# Editing a minibinder against a DUF5063 protein

A protein surface that mixes oily and charged side chains poses an awkward chemical problem. A binder gains by shielding the oily groups from water, but pays for any charge it buries without a partner. The mostly helical site on this DUF5063 domain-containing protein from Bacteroidales is such a surface, with valines and tyrosines among glutamates, lysines and arginines.

The target sequence: MEGKDSIIMNRDVVEFVTVSVEFCAFLEKFEKITRREMAGYMLKVLPLIYIKATLLPKIDAIGMGEVESFVKEDDYEAVRSYVSMNFADLDTYLDVFVEDFKYSETPVMKTISEDIADIYQDVRDFVSNYRSGVEDIVVDALAQVKENFEMFWGQKLVNTMRAIHEVYYNESEE

The starting minibinder, 71 residues long: DDDDDDDDDDSILDKILKIVRILQVGRLNGDDEEDVVEAIREEFPGDPDIVEVVLDSPGLFALVQRLRDSL

Predicted complex (target, then binder):
């Protein structure tokens, strides 16, 4: 087997995959919980995912072909719908961040549910490739998930955390 | 003897998750940490590298358990 120098055995990778499994398992249970419970959970697990993603080692893809995709459209939609129904009328938020234009007078509508489903898709595919236990597969999957974190889902995570924070801390305690 | 159907088909991820579960159960039961660690090492004698990686991350796994308990 690979020794301690293997990417599969890298502590930061092991920690990232462990938090990712917890997040995916929670979503995949489709447990009937309150919005406050969902928001509270996300405000804990999302920062954990974020910090573990930032600690992932930098690695170049070997280029063994495309990284295998495991999350199907039905899987994505089930997660999105579960989160959407839980947040209900508070699922939508306004994103004022506009790239490539100097600025926008009109905010872009986003949803917590799409953000969570997008994050889920990326981390779930990584978990599935990591499960293979094949060094070259894991190397390419790691390079992809970290690149996508830096370019796409890391920002979605931050944006959706801000939205969820408003949901959780603006609710009445009564 | 009667080797149960516990085979070596477990992926590295499955081994990680099993070790994490043993740590979580031991913590919930209030078991002595050294006894739990010894049991893990005895259960996974062919996988010393992954056992030590997981054991060296105790703060993470305690935090994951707290996430589950908050629901």
């Amino acid at each position: 087997m690979e020794g301690k120098d293997s990417i599969i055995m890298n502590r930061d990778v092991v920690e990232f995959v462990t938090v990712s499994v917890e997040f995916c398992a929670f979503l995949e249970k489709f447990e009937k919980i309150t919005r406050r419970e969902m928001a509270g959970y996300m405000l804990k697990v999302l920062p954990l995912i974020y910090i573990k993603a930032t600690l992932l080692p930098k690695i170049d893809a070997i280029g063994m072909g495309e990284v295998e995709s495991f999350v199907k459209e039905d899987d994505y939609e089930a997660v999105r719908s579960y989160v959407s129904m839980n947040f209900a009328d508070l699922d939508t938020y306004l994103d004022v961040f506009v790239e490539d234009f100097k600025y926008s007078e009109t905010p872009v509508m986003k949803t917590i549910s799409e953000d969570i489903a997008d994050i889920y898709q990326d981390v779930r595919d990584f978990v599935s490739n990591y499960r293979s236990g094949v060094e070259d597969i894991v190397v390419d999957a790691l390079a992809q998930v970290k690149e996508n974190f830096e370019m796409f889902w890391g920002q979605k995570l931050v944006n959706t955390m801000r939205a969820i924070h408003e949901v959780y801390y603006n609710e009445s305690e009564e | 003897d009667d080797d149960d159907d516990d085979d070596d088909d477990d992926s590295i991820l499955d081994k990680i998750l099993k070790i994490v579960r043993i740590l979580q159960v031991g913590r919930l039961n209030g078991d002595d940490e050294e006894d739990v660690v010894e049991a893990i090492r005895e259960e996974f004698p062919g996988d010393p590298d992954i056992v030590e990686v997981v054991l060296d991350s105790p703060g993470l796994f305690a935090l994951v358990q707290r996430l589950r308990d908050s629901l």

All structures and binding outcomes here are computed predictions, with no measurements behind them. Each variant is compared with the parent sequence, the best design up to that point, and every edit is in the binder.

## I50L

Is the I50L variant better, worse or the same as the parent sequence for binding the target?

Prediction: about the same. In binder helix 3, isoleucine and leucine both rest against target M9. They are equal in size and differ in branching, which seems to matter little in this parent sequence. I50 stays.

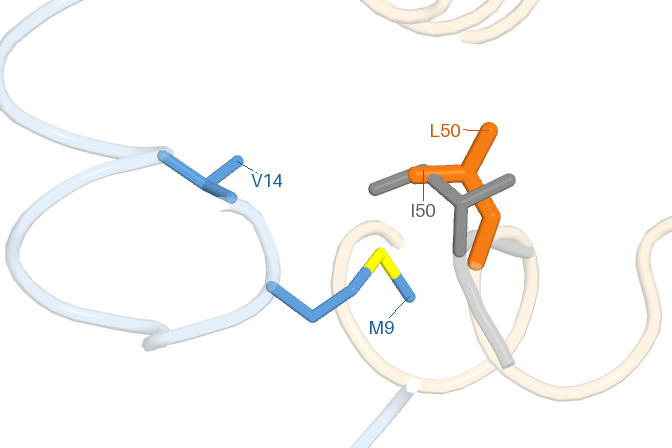
I50L beside target M9 and V14, with the old side chain gray, the new one orange and target residues blue. Throughout, dashed lines are the polar contacts of just the one model drawn; some don't hold up in repeat predictions, and the text doesn't count them.

## I12F

Is the I12F variant expected to keep, gain or lose binding?

Prediction: likely to lose binding. I12, in binder helix 1, nestles against target I8, M9 and Y130. The phenylalanine variant cannot be placed reliably, so its contacts are unknown. A rigid ring may be too bulky for this spot, and I12 is retained.

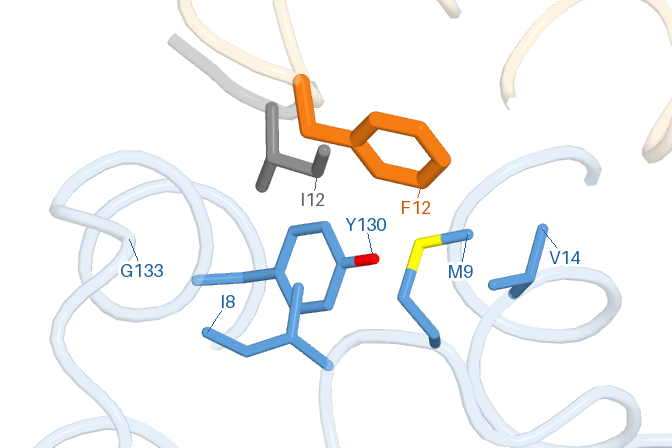
I12F among target I8, M9, V14, Y130 and G133.

## D49N and L67I

How do D49N and L67I together affect the thermodynamic favorability of binding?

Prediction: it is essentially unaffected. In binder helix 3, D49 grazes target G3, K4 and M9, while the neutral asparagine only brushes E2. In helix 4, the edit at 67 trades target V45 for Y41 and keeps K44. Their separate effects cannot be told apart here, and the pair is set aside.

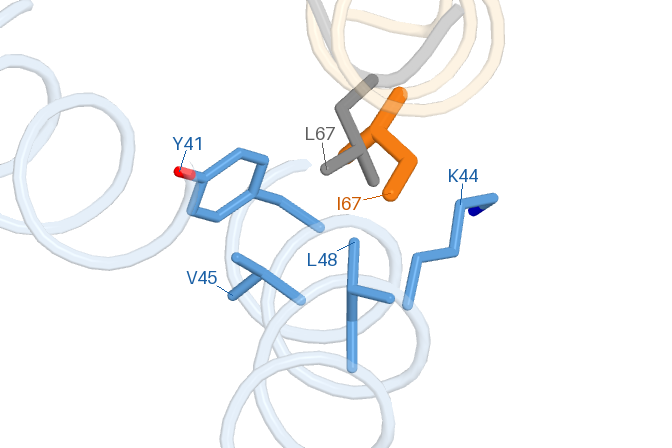
L67I with target Y41, K44, V45 and L48.

## L67F

What is L67F likely to do to binding?

Prediction: likely very little. The ring adds target Y41 and L48 to leucine's contacts with K44 and V45, and binder S70 gains a hydrogen bond to target K44. However, binder D56 loses its salt bridge to target R11, and binder L71 leaves target F26. Gains and losses may cancel, and the parent sequence stands.

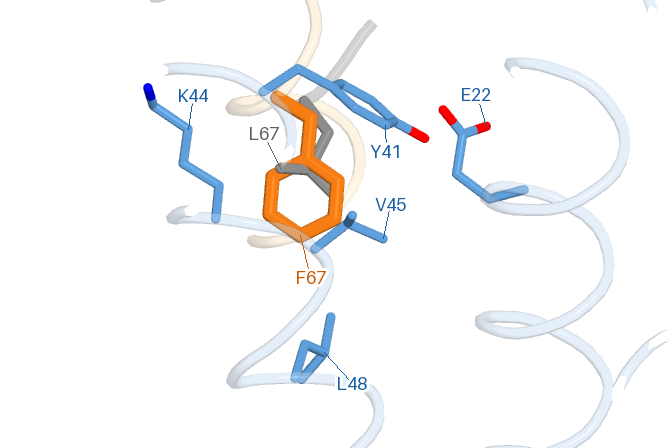
L67F with target E22, Y41, K44, V45 and L48.

## D49K

Is the D49K variant predicted to improve on the parent sequence?

Prediction: yes, an improvement. Aspartate skims target G3, K4 and M9, and lysine is just as lightly engaged with D5 and M9. Positive charge near the target's acidic D5 may help, though such faint contacts cannot settle the cause. D49K is carried forward.

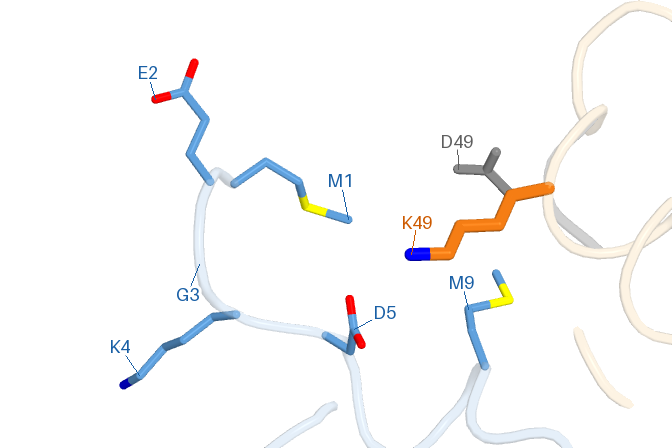
D49K near target M1 through D5 and M9.

## F61I

If F61I goes into the binder, is the complex more or less stable?

Prediction: more stable. In the parent sequence, F61 on helix 4 only grazes target T18, and isoleucine makes no lasting target contact. The contacts do not explain the gain, although a smaller side chain might let the helix settle more comfortably. F61I joins the parent sequence.

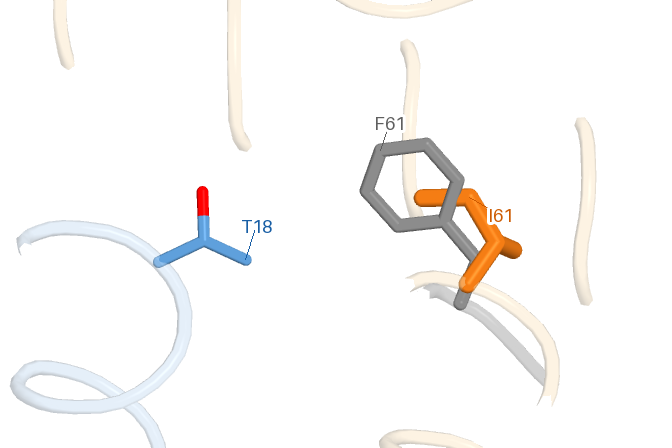
F61I beside target T18.

## L17I

Does the L17I variant bind better than the parent sequence, worse, or the same?

Prediction: worse. Either side chain on binder helix 1 meets target V21, but nearby binder L13 shifts, giving up target V17 and V21 for V127. Isoleucine branches closer to the backbone, which may disturb the local packing. L17 stays.

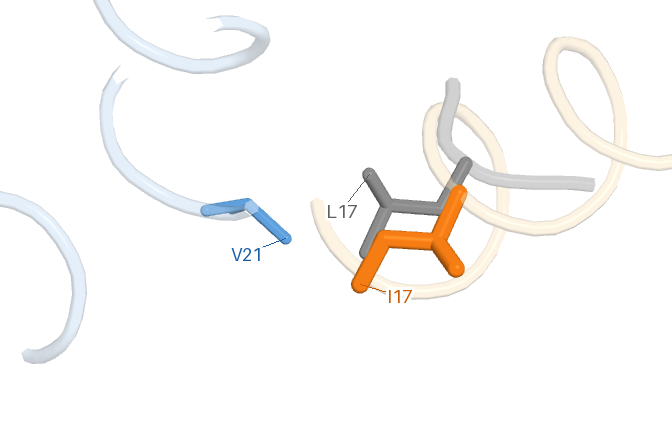
L17I beside target V21.

## R68E

Should we expect the R68E variant to keep, gain or lose binding?

Prediction: likely to lose binding. R68, on binder helix 4, forms a salt bridge with target E22, whereas glutamate finds no steady partner. Reversing the charge removes an attraction and probably introduces repulsion. The edit is dropped.

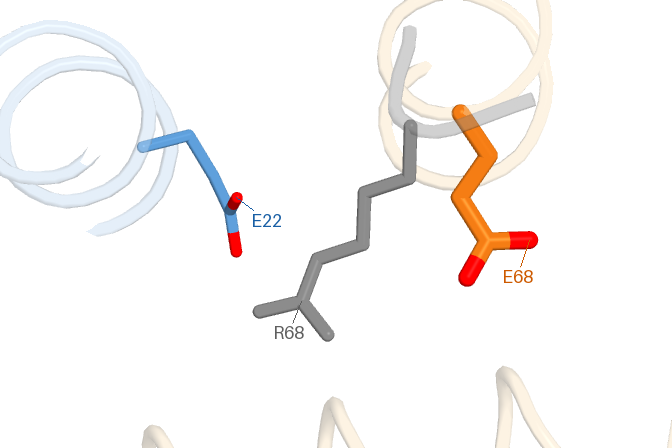
R68E with target E22.

## I50M

What happens to the favorability of binding with I50M?

Prediction: it goes down. Methionine lies against target M9 as isoleucine does, but binder I12 loses touch with target Y130. The longer, more flexible chain may unsettle this nonpolar cluster, and I50 remains.

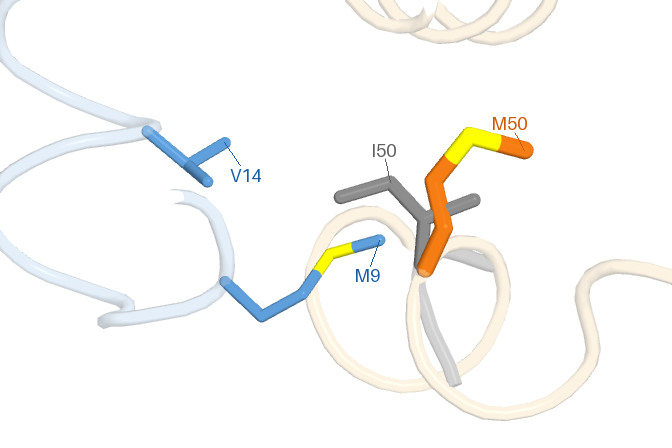
I50M with target M9 and V14.

## I50L in the current parent sequence

What is I50L likely to do to binding with K49 and I61 in place?

Prediction: likely diminish it. Both side chains still touch target M9, so the contacts offer no explanation. The same edit is neutral in the starting design, which suggests that the changes at binder positions 49 or 61 make shape matter more here. The parent sequence keeps I50.

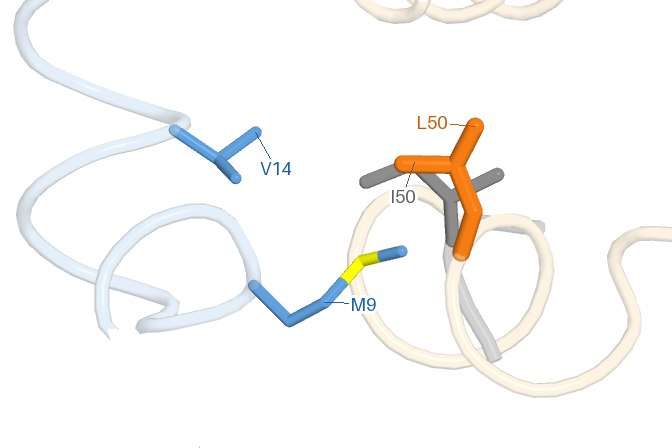
I50L with target M9 and V14.

## V53M

Would the V53M variant be an improvement on the parent sequence?

Prediction: no, a large step backward. V53, in binder helix 3, sits against target R11 and V14. Methionine reaches M9 as well, but binder I12 loses target M9 and Y130, and binder S57 no longer packs against target E15. The larger side chain seems to gain its contact by displacing others. V53 stays.

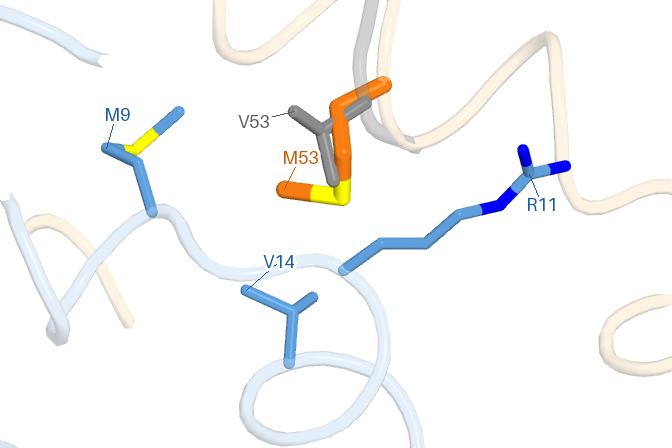
V53M with target M9, R11 and V14.

## L67Y

With L67Y in the binder, would the complex be more or less stable?

Prediction: much less stable. In this parent sequence, leucine touches target K44, V45 and L48. Tyrosine adds E22 and Y41, while binder I12 loses target M9 and binder V53 loses target R11. Since phenylalanine is tolerated in the starting design, the ring alone may not be to blame: the hydroxyl could be costly to bury, or this parent sequence could be less accommodating. The edit is discarded.

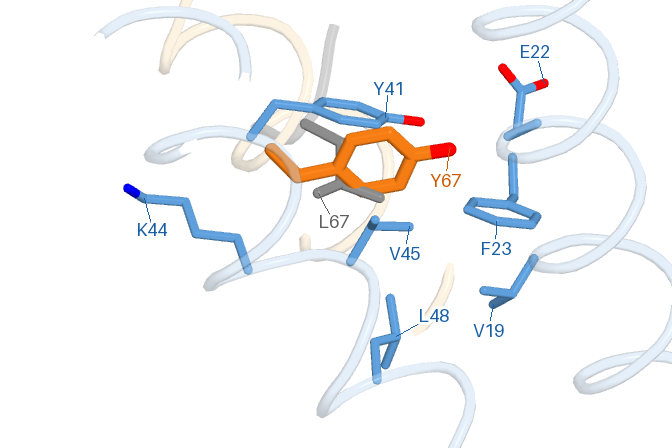
L67Y among target V19, E22, F23, Y41, K44, V45 and L48.

## L67I

Is the variant with L67I alone better, worse or the same for binding?

Prediction: better. Isoleucine keeps target K44 and exchanges V45 and L48 for Y41. Binder L60 now reaches target V19, L48 and K52, although binder L13 loses target V17 and V21, and binder S70 loses target K44. Helix 4 may be better seated overall. The earlier neutral result involves both D49N and a different parent sequence, and either could account for the difference. L67I is carried forward.

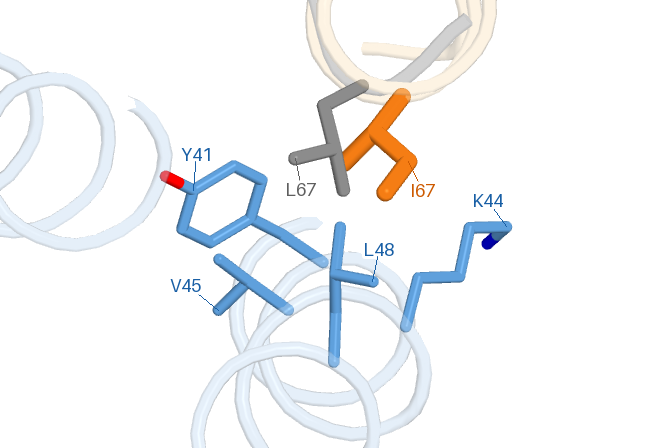
L67I with target Y41, K44, V45 and L48.

## D56A

Is the D56A variant likely to keep, gain or lose binding?

Prediction: likely to gain binding. D56, in binder helix 3, holds target R11 through a salt bridge and a backbone hydrogen bond. Alanine keeps the hydrogen bond and replaces the charge pair with direct packing against the arginine. A salt bridge must repay the cost of stripping water from its charges, and this one may not. D56A is adopted.

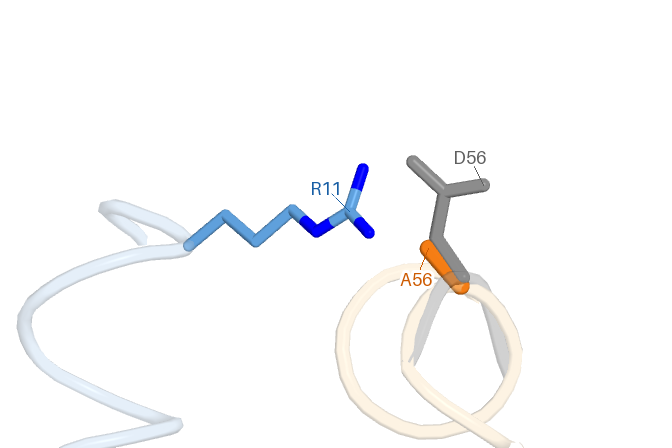
D56A beside target R11.

## L23M and L28K

How is the favorability of binding affected by L23M together with L28K?

Prediction: it goes up. Both positions lie in binder helix 1, and neither has a persistent target contact before or after, so the contacts leave this unexplained. The effect could come through the binder's own packing or overall charge, and neither edit can be credited alone. Both are kept.

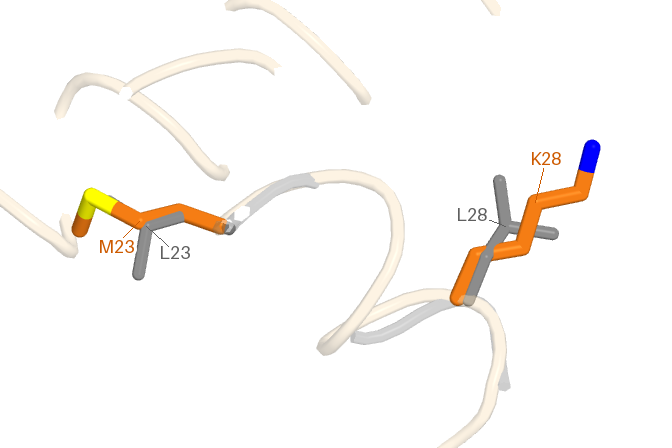
L23M and L28K, with no target residue close enough to be drawn.

## What this target wants from a binder

The best design carries L23M, L28K, D49K, D56A, F61I and L67I. It is predicted to bind far better than the starting design, and its interface is modelled with confidence.

Its sequence: DDDDDDDDDDSILDKILKIVRIMQVGRKNGDDEEDVVEAIREEFPGDPKIVEVVLASPGLIALVQRIRDSL

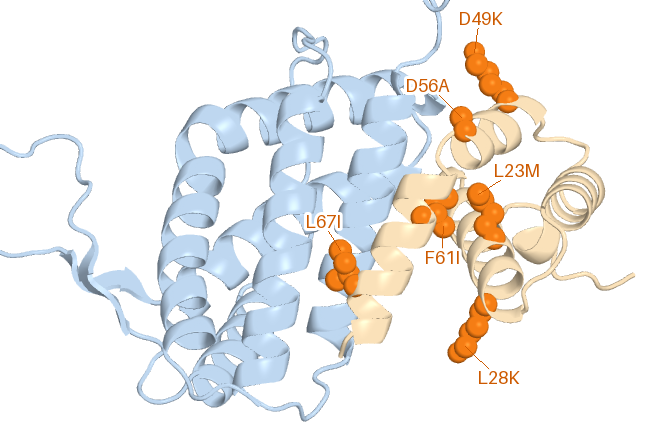
The final complex, with the target pale blue, the binder pale orange and the side chains that differ from the start as orange spheres.

The predictions favor aliphatic side chains fitted closely to the target. On binder helix 1, I12, L13, I16 and L17 cover target I8, V14, V21 and Y130, while binder D14 pairs with target R131. On helix 3, compact I50, V53 and A56 meet target M9, V14 and R11, with lysine preferred to aspartate at 49. Binder S57 adds hydrogen bonds to target R11 and E15.

On binder helix 4, L60, L63, I67 and L71 lie across target V19, L48, K44, Y41 and F26, and isoleucine is favored over phenylalanine at 61. Binder position 68 does better with arginine than glutamate. In the final model it pairs with target E31 rather than E22, despite the like charge of target K29 nearby.

The predictions argue against extra bulk at binder positions 12 and 53, methionine or leucine in place of I50, isoleucine at 17, tyrosine at 67 and negative charge at 68. They tend to favor side chains that fit without crowding their neighbors over larger ones that simply touch more of the target.